# Nanobody variants against PTS cellobiose transporter subunit IIA

The nanobody covered a largely helical surface of PTS cellobiose transporter subunit IIA. Methionine, isoleucine, threonine and leucine side chains from the helix nearest the N-terminus formed the middle of the site, with charged residues and other helical segments around them. All structures and binding outcomes described here were computed, not measured.

Target sequence: MSKVERLSEVAMKIITCAGLAKSNYLLALEDAKKGNMEEAHKKLQEGSDVFSEAHHIHASALSDEMKQLEPQVTLLLVHAEDQLMNAETIKILVQELMEIHQPQ

Starting nanobody: QLQLVESGGGLVQPGGSLRLSCEASGFTSGIAVRGWYRQAPGKQRELVAFIFADGSTNYADSVKGRFTISRDNAKNTVYLQMNSLRPEDTAIYYCAAYVYARKRLDTYWGKGTPVTVSS

Predicted starting complex, target first:
């Protein structure tokens, strides 16, 4: 597998996990808006689990870059980074919004 | 066993059309992304088109406007409609599926279907 092929696959895996995490976070917010707080927290946890997989894949790619002592950058990998940050931002906002909708 | 089976490849003249199919079997759930890569002789495998679980799509710039990805969830099948084919589209086309299950993301590949655009 060439370097470009490997980096493209890494990027697609990260993008996929980030997308799944965002979907779970947004569905958690929908449950919270309906008062289904237990299901909301379950979906938030599911999103966090898949985001952790994205982080693992990303950390492995970074470790490989350090071992090779050369930059491992493609436009697709830059896009994958954007999706990770977007998913993390969405999680933070969903957590705050769920707290607002929690009856107390 | 989980399998992806491509079909629909062949020989076509420039400007022609082909429709590729990829049927997934043994997948009970968890296919997050499905799509197509291609590899031309002597070149690296490259992204072509992908469809996400929510129905959104993405295309390589080189195929935008000419190729359309779609799916039939009832048949567990993804399609690639290739129009206005060019000699540079000649490649082996691979179906790919990204599956999240058991807290892991795994990638599955088909064996490929050859497409030749003669000029």
């Amino acid at each position: 597998m060439s370097k470009v092929e490997r980096l493209s696959e890494v990027a697609m895996k990260i993008i996929t996990c980030a997308g799944l995490a965002k979907s779970n976070y947004l569905l958690a917010l929908e449950d919270a808006k309906k008062g289904n707080m237990e299901e909301a927290h379950k979906k938030l946890q599911e999103g966090s689990d898949v985001f952790s997989e994205a982080h693992h894949i990303h950390a492995s790619a970074l470790s490989d870059e350090m071992k090779q002592l050369e930059p491992q950058v493609t436009l697709l990998l830059v896009h994958a980074e954007d999706q990770l940050m977007n998913a993390e931002t969405i999680k933070i906002l969903v957590q705050e919004l769920m707290e607002i909708h929690q009856p107390q | 066993q989980l399998q992806l089976v491509e079909s629909g490849g062949g020989l076509v003249q420039p400007g022609g059309s082909l429709r590729l199919s990829c049927e997934a079997s043994g997948f009970t759930s968890g296919i997050a992304v499905r799509g197509w890569y291609r590899q031309a002789p002597g070149k690296q495998r490259e992204l072509v088109a992908f469809i996400f679980a929510d129905g959104s799509t993405n295309y390589a710039d080189s195929v935008k406007g000419r190729f359309t990805i779609s799916r039939d969830n009832a048949k567990n099948t993804v399609y690639l409609q290739m129009n206005s084919l060019r000699p540079e589209d000649t490649a082996i086309y691979y179906c790919a599926a990204y599956v999240y299950a058991r807290k892991r993301l795994d990638t599955y590949w088909g064996k490929g279907t050859p497409v030749t655009v003669s000029s």

Residues are numbered sequentially along each chain, not by an antibody scheme. Each design was made from the incumbent, meaning the best design up to that point.

## CDR3 and CDR2 at the edges of the site

The first design carried K103N in CDR3, where the binder's Lys103 had only grazed the target's Asp49 and Glu53. The edit left the predicted hold on the target looser, and the starting design stayed the incumbent. No reliable binding pose emerged. The lysine's positive charge may have been useful near those acidic residues even without close contact.

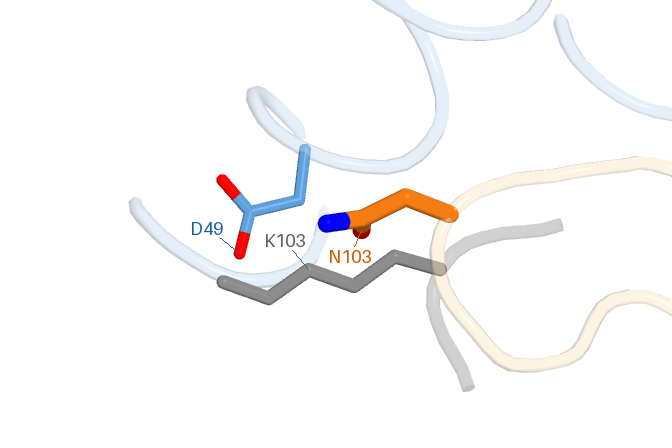
K103N laid onto the earlier design's pose, with the old side chain in gray, the new one in orange and the target's Asp49 in blue. Each close-up shows one of several predicted models, with close polar atoms joined by dashes; the description keeps to bonds found in a majority of the models.

F52Q replaced a CDR2 phenylalanine that had rested against the target's Ile15. Next to the incumbent, this variant was predicted to bind far better, and it was carried forward. Gln52 only brushed the target's Ile15, Gly19, His79 and Gln83, but the binder's Phe50 gained packing on target Ile15 and Leu76, and its Tyr98 on target Thr16. Meanwhile, CDR3 lost its hydrogen bonds and salt bridge to the target's Val50 and Glu53. Removing the ring may have let the neighboring aromatic residues settle more closely on the helix.

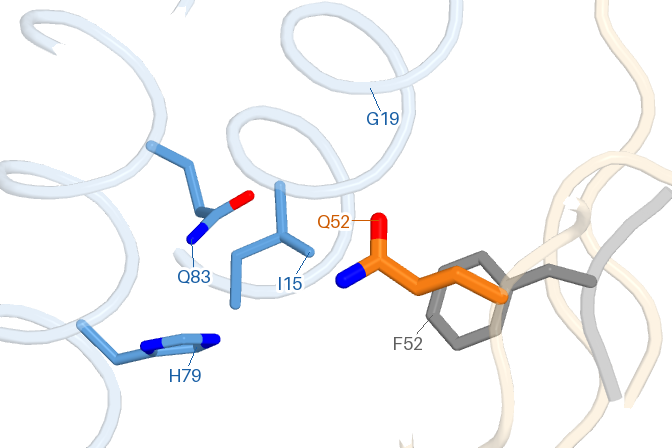
F52Q with the target's Ile15, Gly19, His79 and Gln83.

## CDR1 over the central helix

In CDR1, V33H changed a valine that had lain against the target's Thr16. With this edit made, the nanobody was expected to bind worse, so valine stayed. His33 packed against the target's Met12 and Thr16 and hydrogen-bonded to the latter. CDR3 gained contact with target Glu53, but the binder's Phe50 came away from target Leu76. The larger ring perhaps shifted the binder enough to outweigh the new bond.

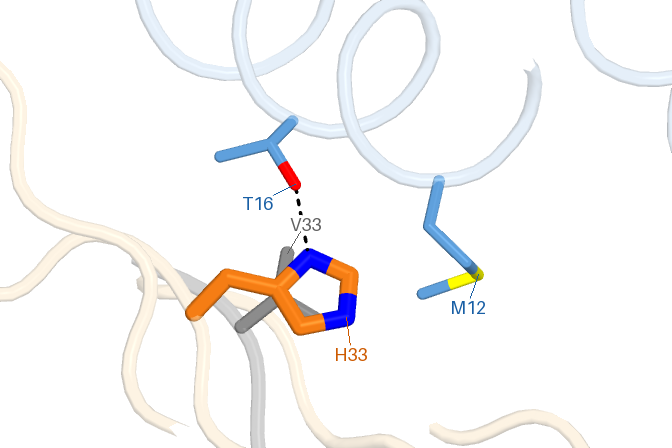
V33H beside the target's Met12 and Thr16.

## The aromatic residues of CDR3 and CDR2

Y100N exchanged the CDR3 tyrosine that had covered the target's Leu20 and Val50. In the prediction, the variant bound far less strongly than the incumbent and was dropped. It could not be placed on the target with confidence. A short, polar asparagine probably could not cover those nonpolar side chains as the ring had.

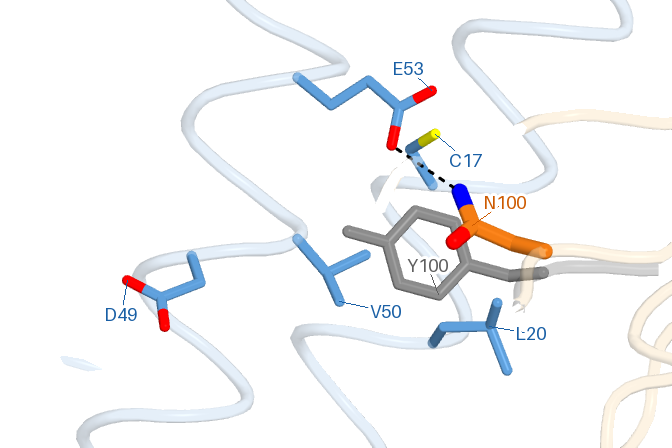
Y100N among the target's Cys17, Leu20, Asp49, Val50 and Glu53.

Q52I and Y100F came together. The binder's Gln52 had lightly touched target Ile15, Gly19, His79 and Gln83, while its Tyr100 had sat on target Leu20 and Val50. The pair's computed affinity came out far behind the incumbent's, and neither edit was kept. There was no dependable pose to inspect. Both edits removed polar groups, so the amide, the hydroxyl or both may have mattered.

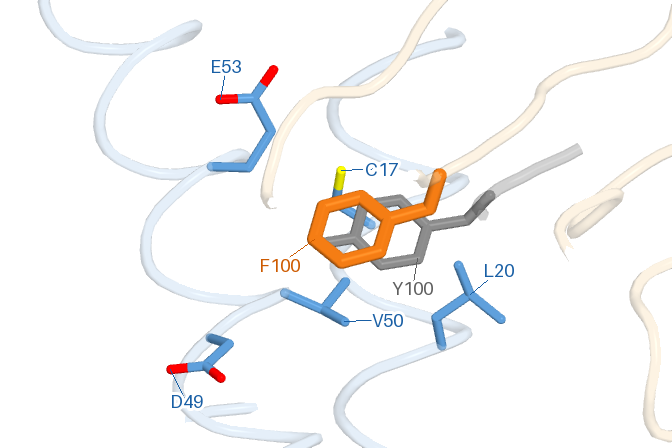
Y100F with the target's Cys17, Leu20, Asp49, Val50 and Glu53.

Another design combined N58W in CDR2 with Y98K in CDR3. Asn58 had scarcely reached the target's His79, and Tyr98 had leaned on the target's Met12 and Thr16. Together the edits loosened the modelled hold, and the incumbent stood. Trp58 met target Leu76, which the binder's Phe50 no longer packed against. Lys98 kept the tyrosine's partners and formed a salt bridge with target Glu9, to which the binder's Tyr37 also hydrogen-bonded. These gains may not have repaid the loss of a ring over the methionine, though the two edits' effects could not be separated.

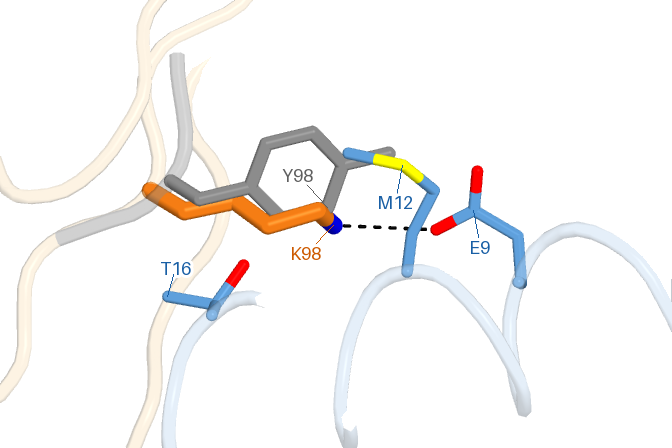
Y98K beside the target's Glu9, Met12 and Thr16.

F50I altered the CDR2 phenylalanine that had spanned the target's Met12, Ile15 and Leu76. Compared with the incumbent, the variant was predicted to bind far worse, and Phe50 was retained. Its placement on the target was uncertain. Isoleucine is also hydrophobic, which suggested that this patch needed the reach or flat shape of the ring.

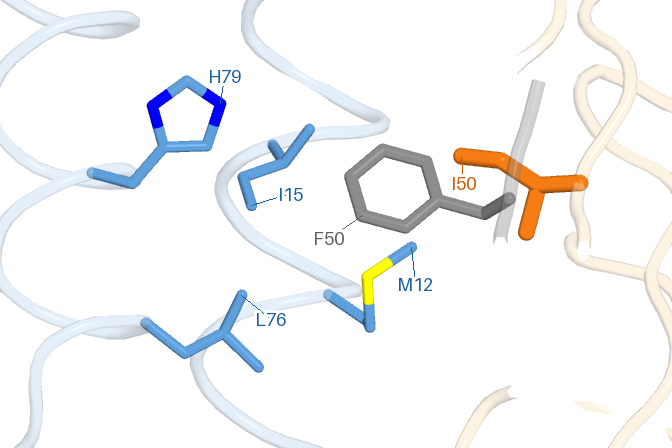
F50I with the target's Met12, Ile15, Leu76 and His79.

## CDR3 between the helices

L105W changed a CDR3 leucine that had nestled against the target's Lys13, Thr16 and Cys17. With tryptophan there, the nanobody was expected to bind worse, and the edit was set aside. Trp105 kept those contacts, extended to target Glu53 and Ile57, and hydrogen-bonded to the glutamate. The binder's Gln52 also gained packing on target Ile15, and its Asp54 a salt bridge with target Lys22. However, the binder's Tyr100 moved from target Leu20 to Cys17, so the bulky indole may have displaced a useful neighbor.

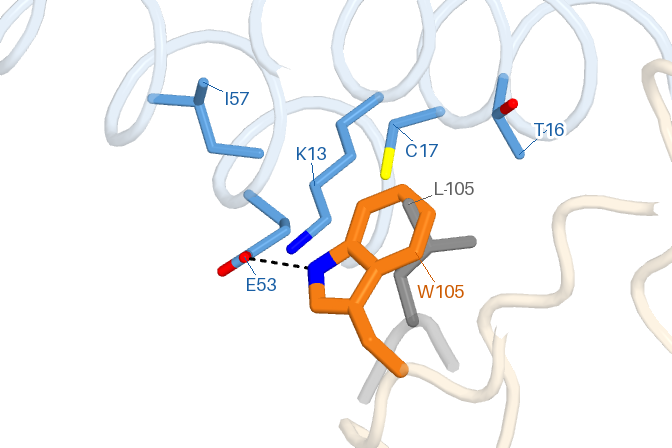
L105W among the target's Lys13, Thr16, Cys17, Glu53 and Ile57.

Y98W and L105I were made together, at CDR3 positions that had touched the target's Met12 and Thr16, and its Lys13, Thr16 and Cys17, respectively. By prediction, the variant bound more strongly, and it became the incumbent, adding both edits to F52Q. Both new residues kept their predecessors' partners, and Ile105 added packing and a backbone hydrogen bond to target Glu53. The binder's Tyr100 also reached that glutamate, and its Tyr37 hydrogen-bonded to target Ser8. A broader ring, a better-fitting branched side chain or both could have been responsible.

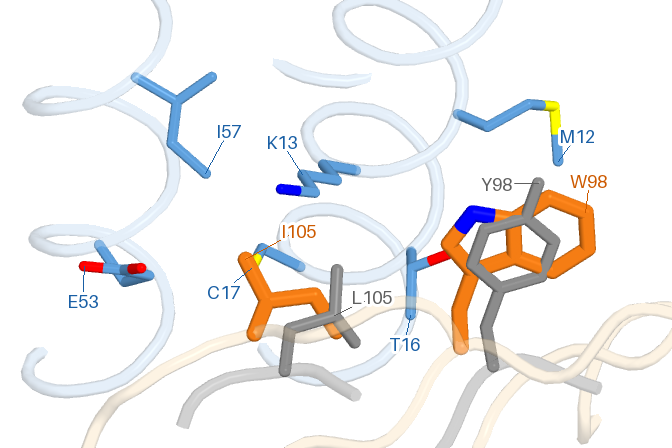
L105I and Y98W with the target's Met12, Lys13, Thr16, Cys17, Glu53 and Ile57.

I105W then replaced the isoleucine lying against the target's Lys13, Thr16, Cys17 and Glu53. Set against the new incumbent, its predicted affinity came out far behind, and isoleucine stayed. No trustworthy pose was found. As in the earlier tryptophan design, the side chain was probably too large for this position.

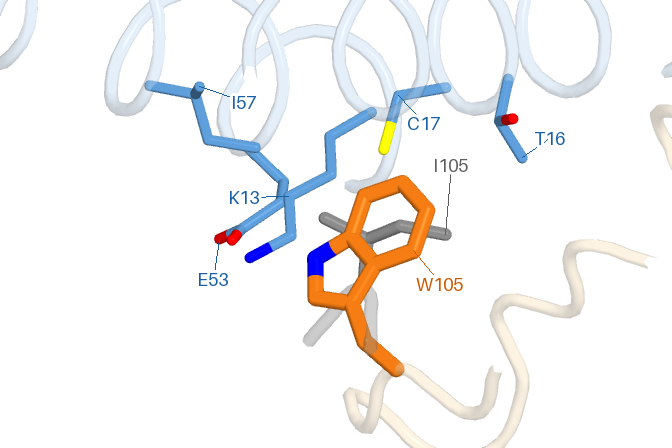
I105W with the target's Lys13, Thr16, Cys17, Glu53 and Ile57.

## The central helix and its flanks

F50L revisited the binder's Phe50, which now rested on the target's Met12 and Ile15. The edit left the computed hold far looser and was not kept. The variant had no well-defined pose. Leucine and isoleucine branch differently yet fared alike, which pointed to the aromatic ring as the important feature.

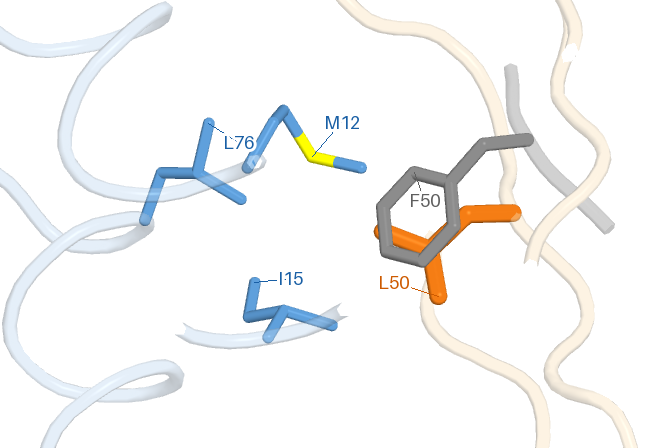
F50L beside the target's Met12, Ile15 and Leu76.

I105K put lysine where the binder's isoleucine had contacted target Lys13, Thr16, Cys17 and Glu53. Next to the incumbent, it was predicted to bind far worse and was discarded. The complex could not be modelled with confidence. Although the glutamate offered a possible partner, partly burying a positive charge beside the target's Lys13 was probably costly.

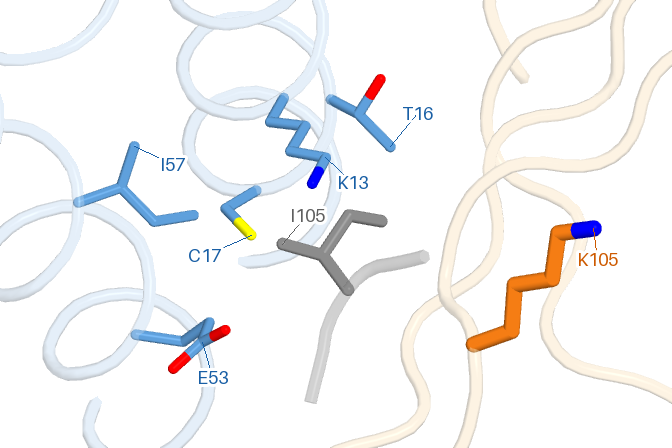
I105K laid onto the earlier design's pose, with the target's Lys13, Thr16, Cys17, Glu53 and Ile57.

V33L lengthened the CDR1 side chain that had touched the target's Thr16. With this edit, the nanobody was expected to bind about equally well, and the incumbent was unchanged. Leu33 reached target Met12 as well as Thr16, but extra nonpolar contact here apparently brought little.

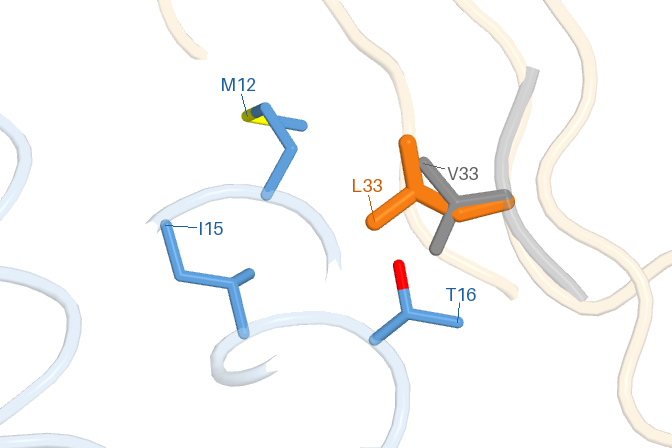
V33L with the target's Met12, Ile15 and Thr16.

I105D introduced aspartate in place of the isoleucine seated on the target's Lys13, Thr16, Cys17 and Glu53. As modelled, the variant bound far less strongly, and Ile105 remained. It yielded no reliable pose. Repulsion from target Glu53 may have contributed, but the similar result with lysine suggested that this spot suited neither charge.

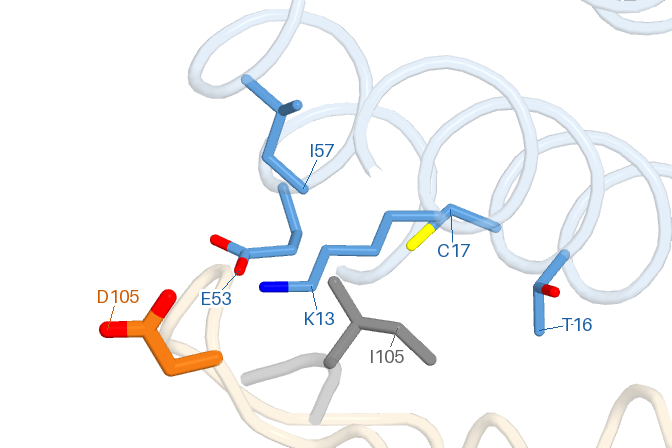
I105D laid onto the earlier design's pose, with the target's Lys13, Thr16, Cys17, Glu53 and Ile57.

W98L and R104I were paired in CDR3, where Trp98 had covered target Met12 and Thr16, and Arg104 had by then regained its salt bridge with target Glu53. The predicted affinity came out about even, and the incumbent was retained. Leu98 packed against the target's Met12, Lys13 and Thr16, while Ile104 hardly met the glutamate. In the binder's framework, Tyr37 lost its bond to target Ser8, and Arg45 traded its salt bridge with target Glu5 for a backbone hydrogen bond. Neither the indole nor the Arg104 salt bridge seemed essential, although the edits could have offset each other.

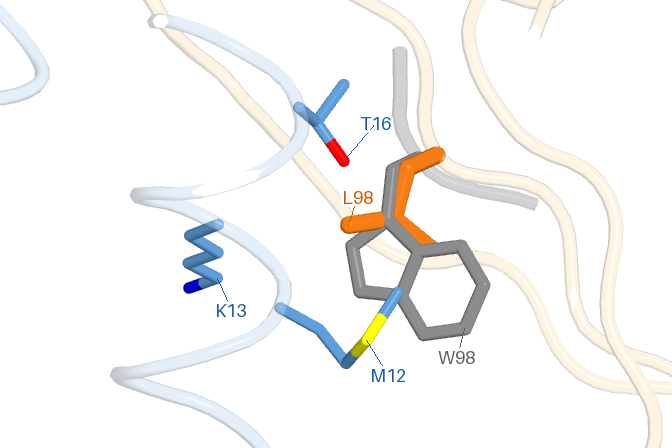
W98L beside the target's Met12, Lys13 and Thr16.

V33T swapped the CDR1 valine on the target's Thr16 for a residue of similar shape. The edit tightened the predicted hold, and this design became the incumbent. Thr33 kept the packing and added a hydrogen bond to target Thr16, while the binder's Gln52 gained one to the backbone of target Ile15. Threonine probably supplied a polar partner without the bulk that histidine had brought.

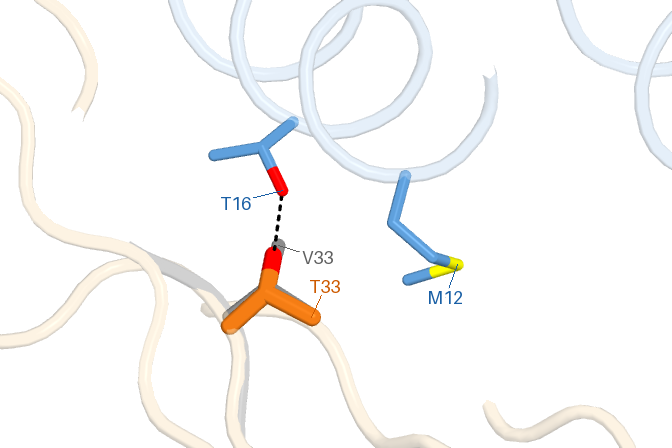
V33T with the target's Met12 and Thr16.

T33Y replaced that threonine, which had both touched and hydrogen-bonded to the target's Thr16. Next to the incumbent, the variant was predicted to bind worse, so threonine stayed. Tyr33 lay against target Ile15 and Thr16 without the hydrogen bond. The binder's Gln44 gained contact with target Val4, but its Gln52 lost the bond to target Ile15 and its Tyr100 left target Glu53. The large ring likely disturbed the close fit that those hydrogen bonds required.

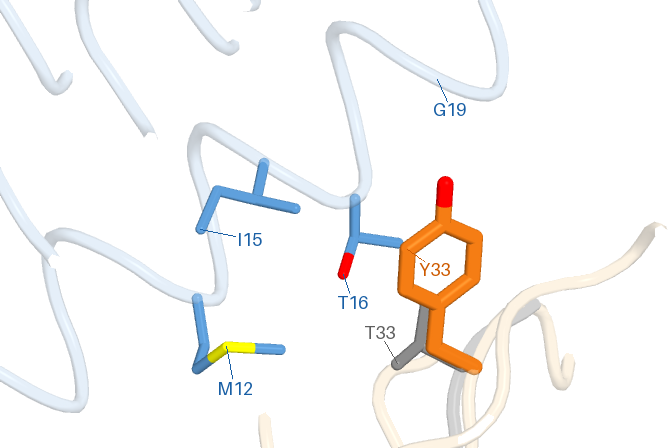
T33Y among the target's Met12, Ile15, Thr16 and Gly19.

## The whole interface

The best design overall carried V33T, F52Q, Y98W and L105I. It was predicted to bind far better than the starting nanobody, and its interface was modelled with confidence.

Final sequence: QLQLVESGGGLVQPGGSLRLSCEASGFTSGIATRGWYRQAPGKQRELVAFIQADGSTNYADSVKGRFTISRDNAKNTVYLQMNSLRPEDTAIYYCAAWVYARKRIDTYWGKGTPVTVSS

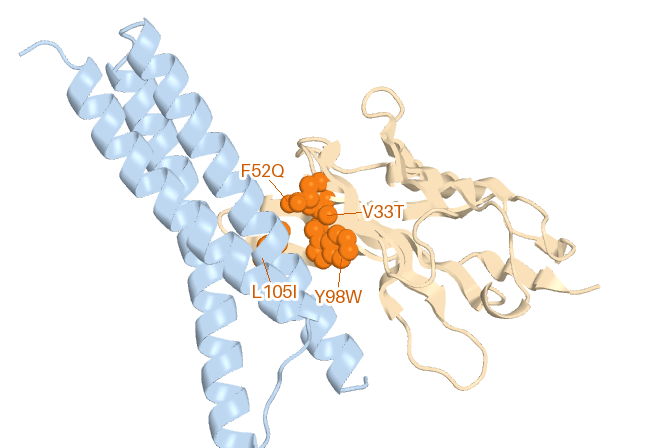
The final complex, with the target in pale blue, the binder in pale orange and the side chains from V33T, F52Q, Y98W and L105I as orange spheres.

The predictions favored a binder with Phe50 on the target's Met12 and Ile15, Tyr100 on the target's Leu20, Val50 and Glu53, and a medium-sized aliphatic residue such as Ile105 against the target's Lys13, Thr16 and Cys17. They also favored modest polar side chains along the central helix, with the binder's Thr33 bonded to target Thr16 and its Gln52 to the backbone of target Ile15. Binder position 98 appeared to accept tryptophan or leucine over target Met12, though it was only ever edited alongside another position. The unedited framework residues Tyr37, Gln44 and Arg45 made polar contacts near the target's N-terminus.

On the binder, the predictions argued against aliphatic replacements for Phe50, asparagine at 100 or 103, rings at 33, phenylalanine at 52, and tryptophan or either charge at 105. Larger side chains often touched more of the target without improving predicted binding, so a good fit that preserved neighboring contacts seemed to matter more than added bulk.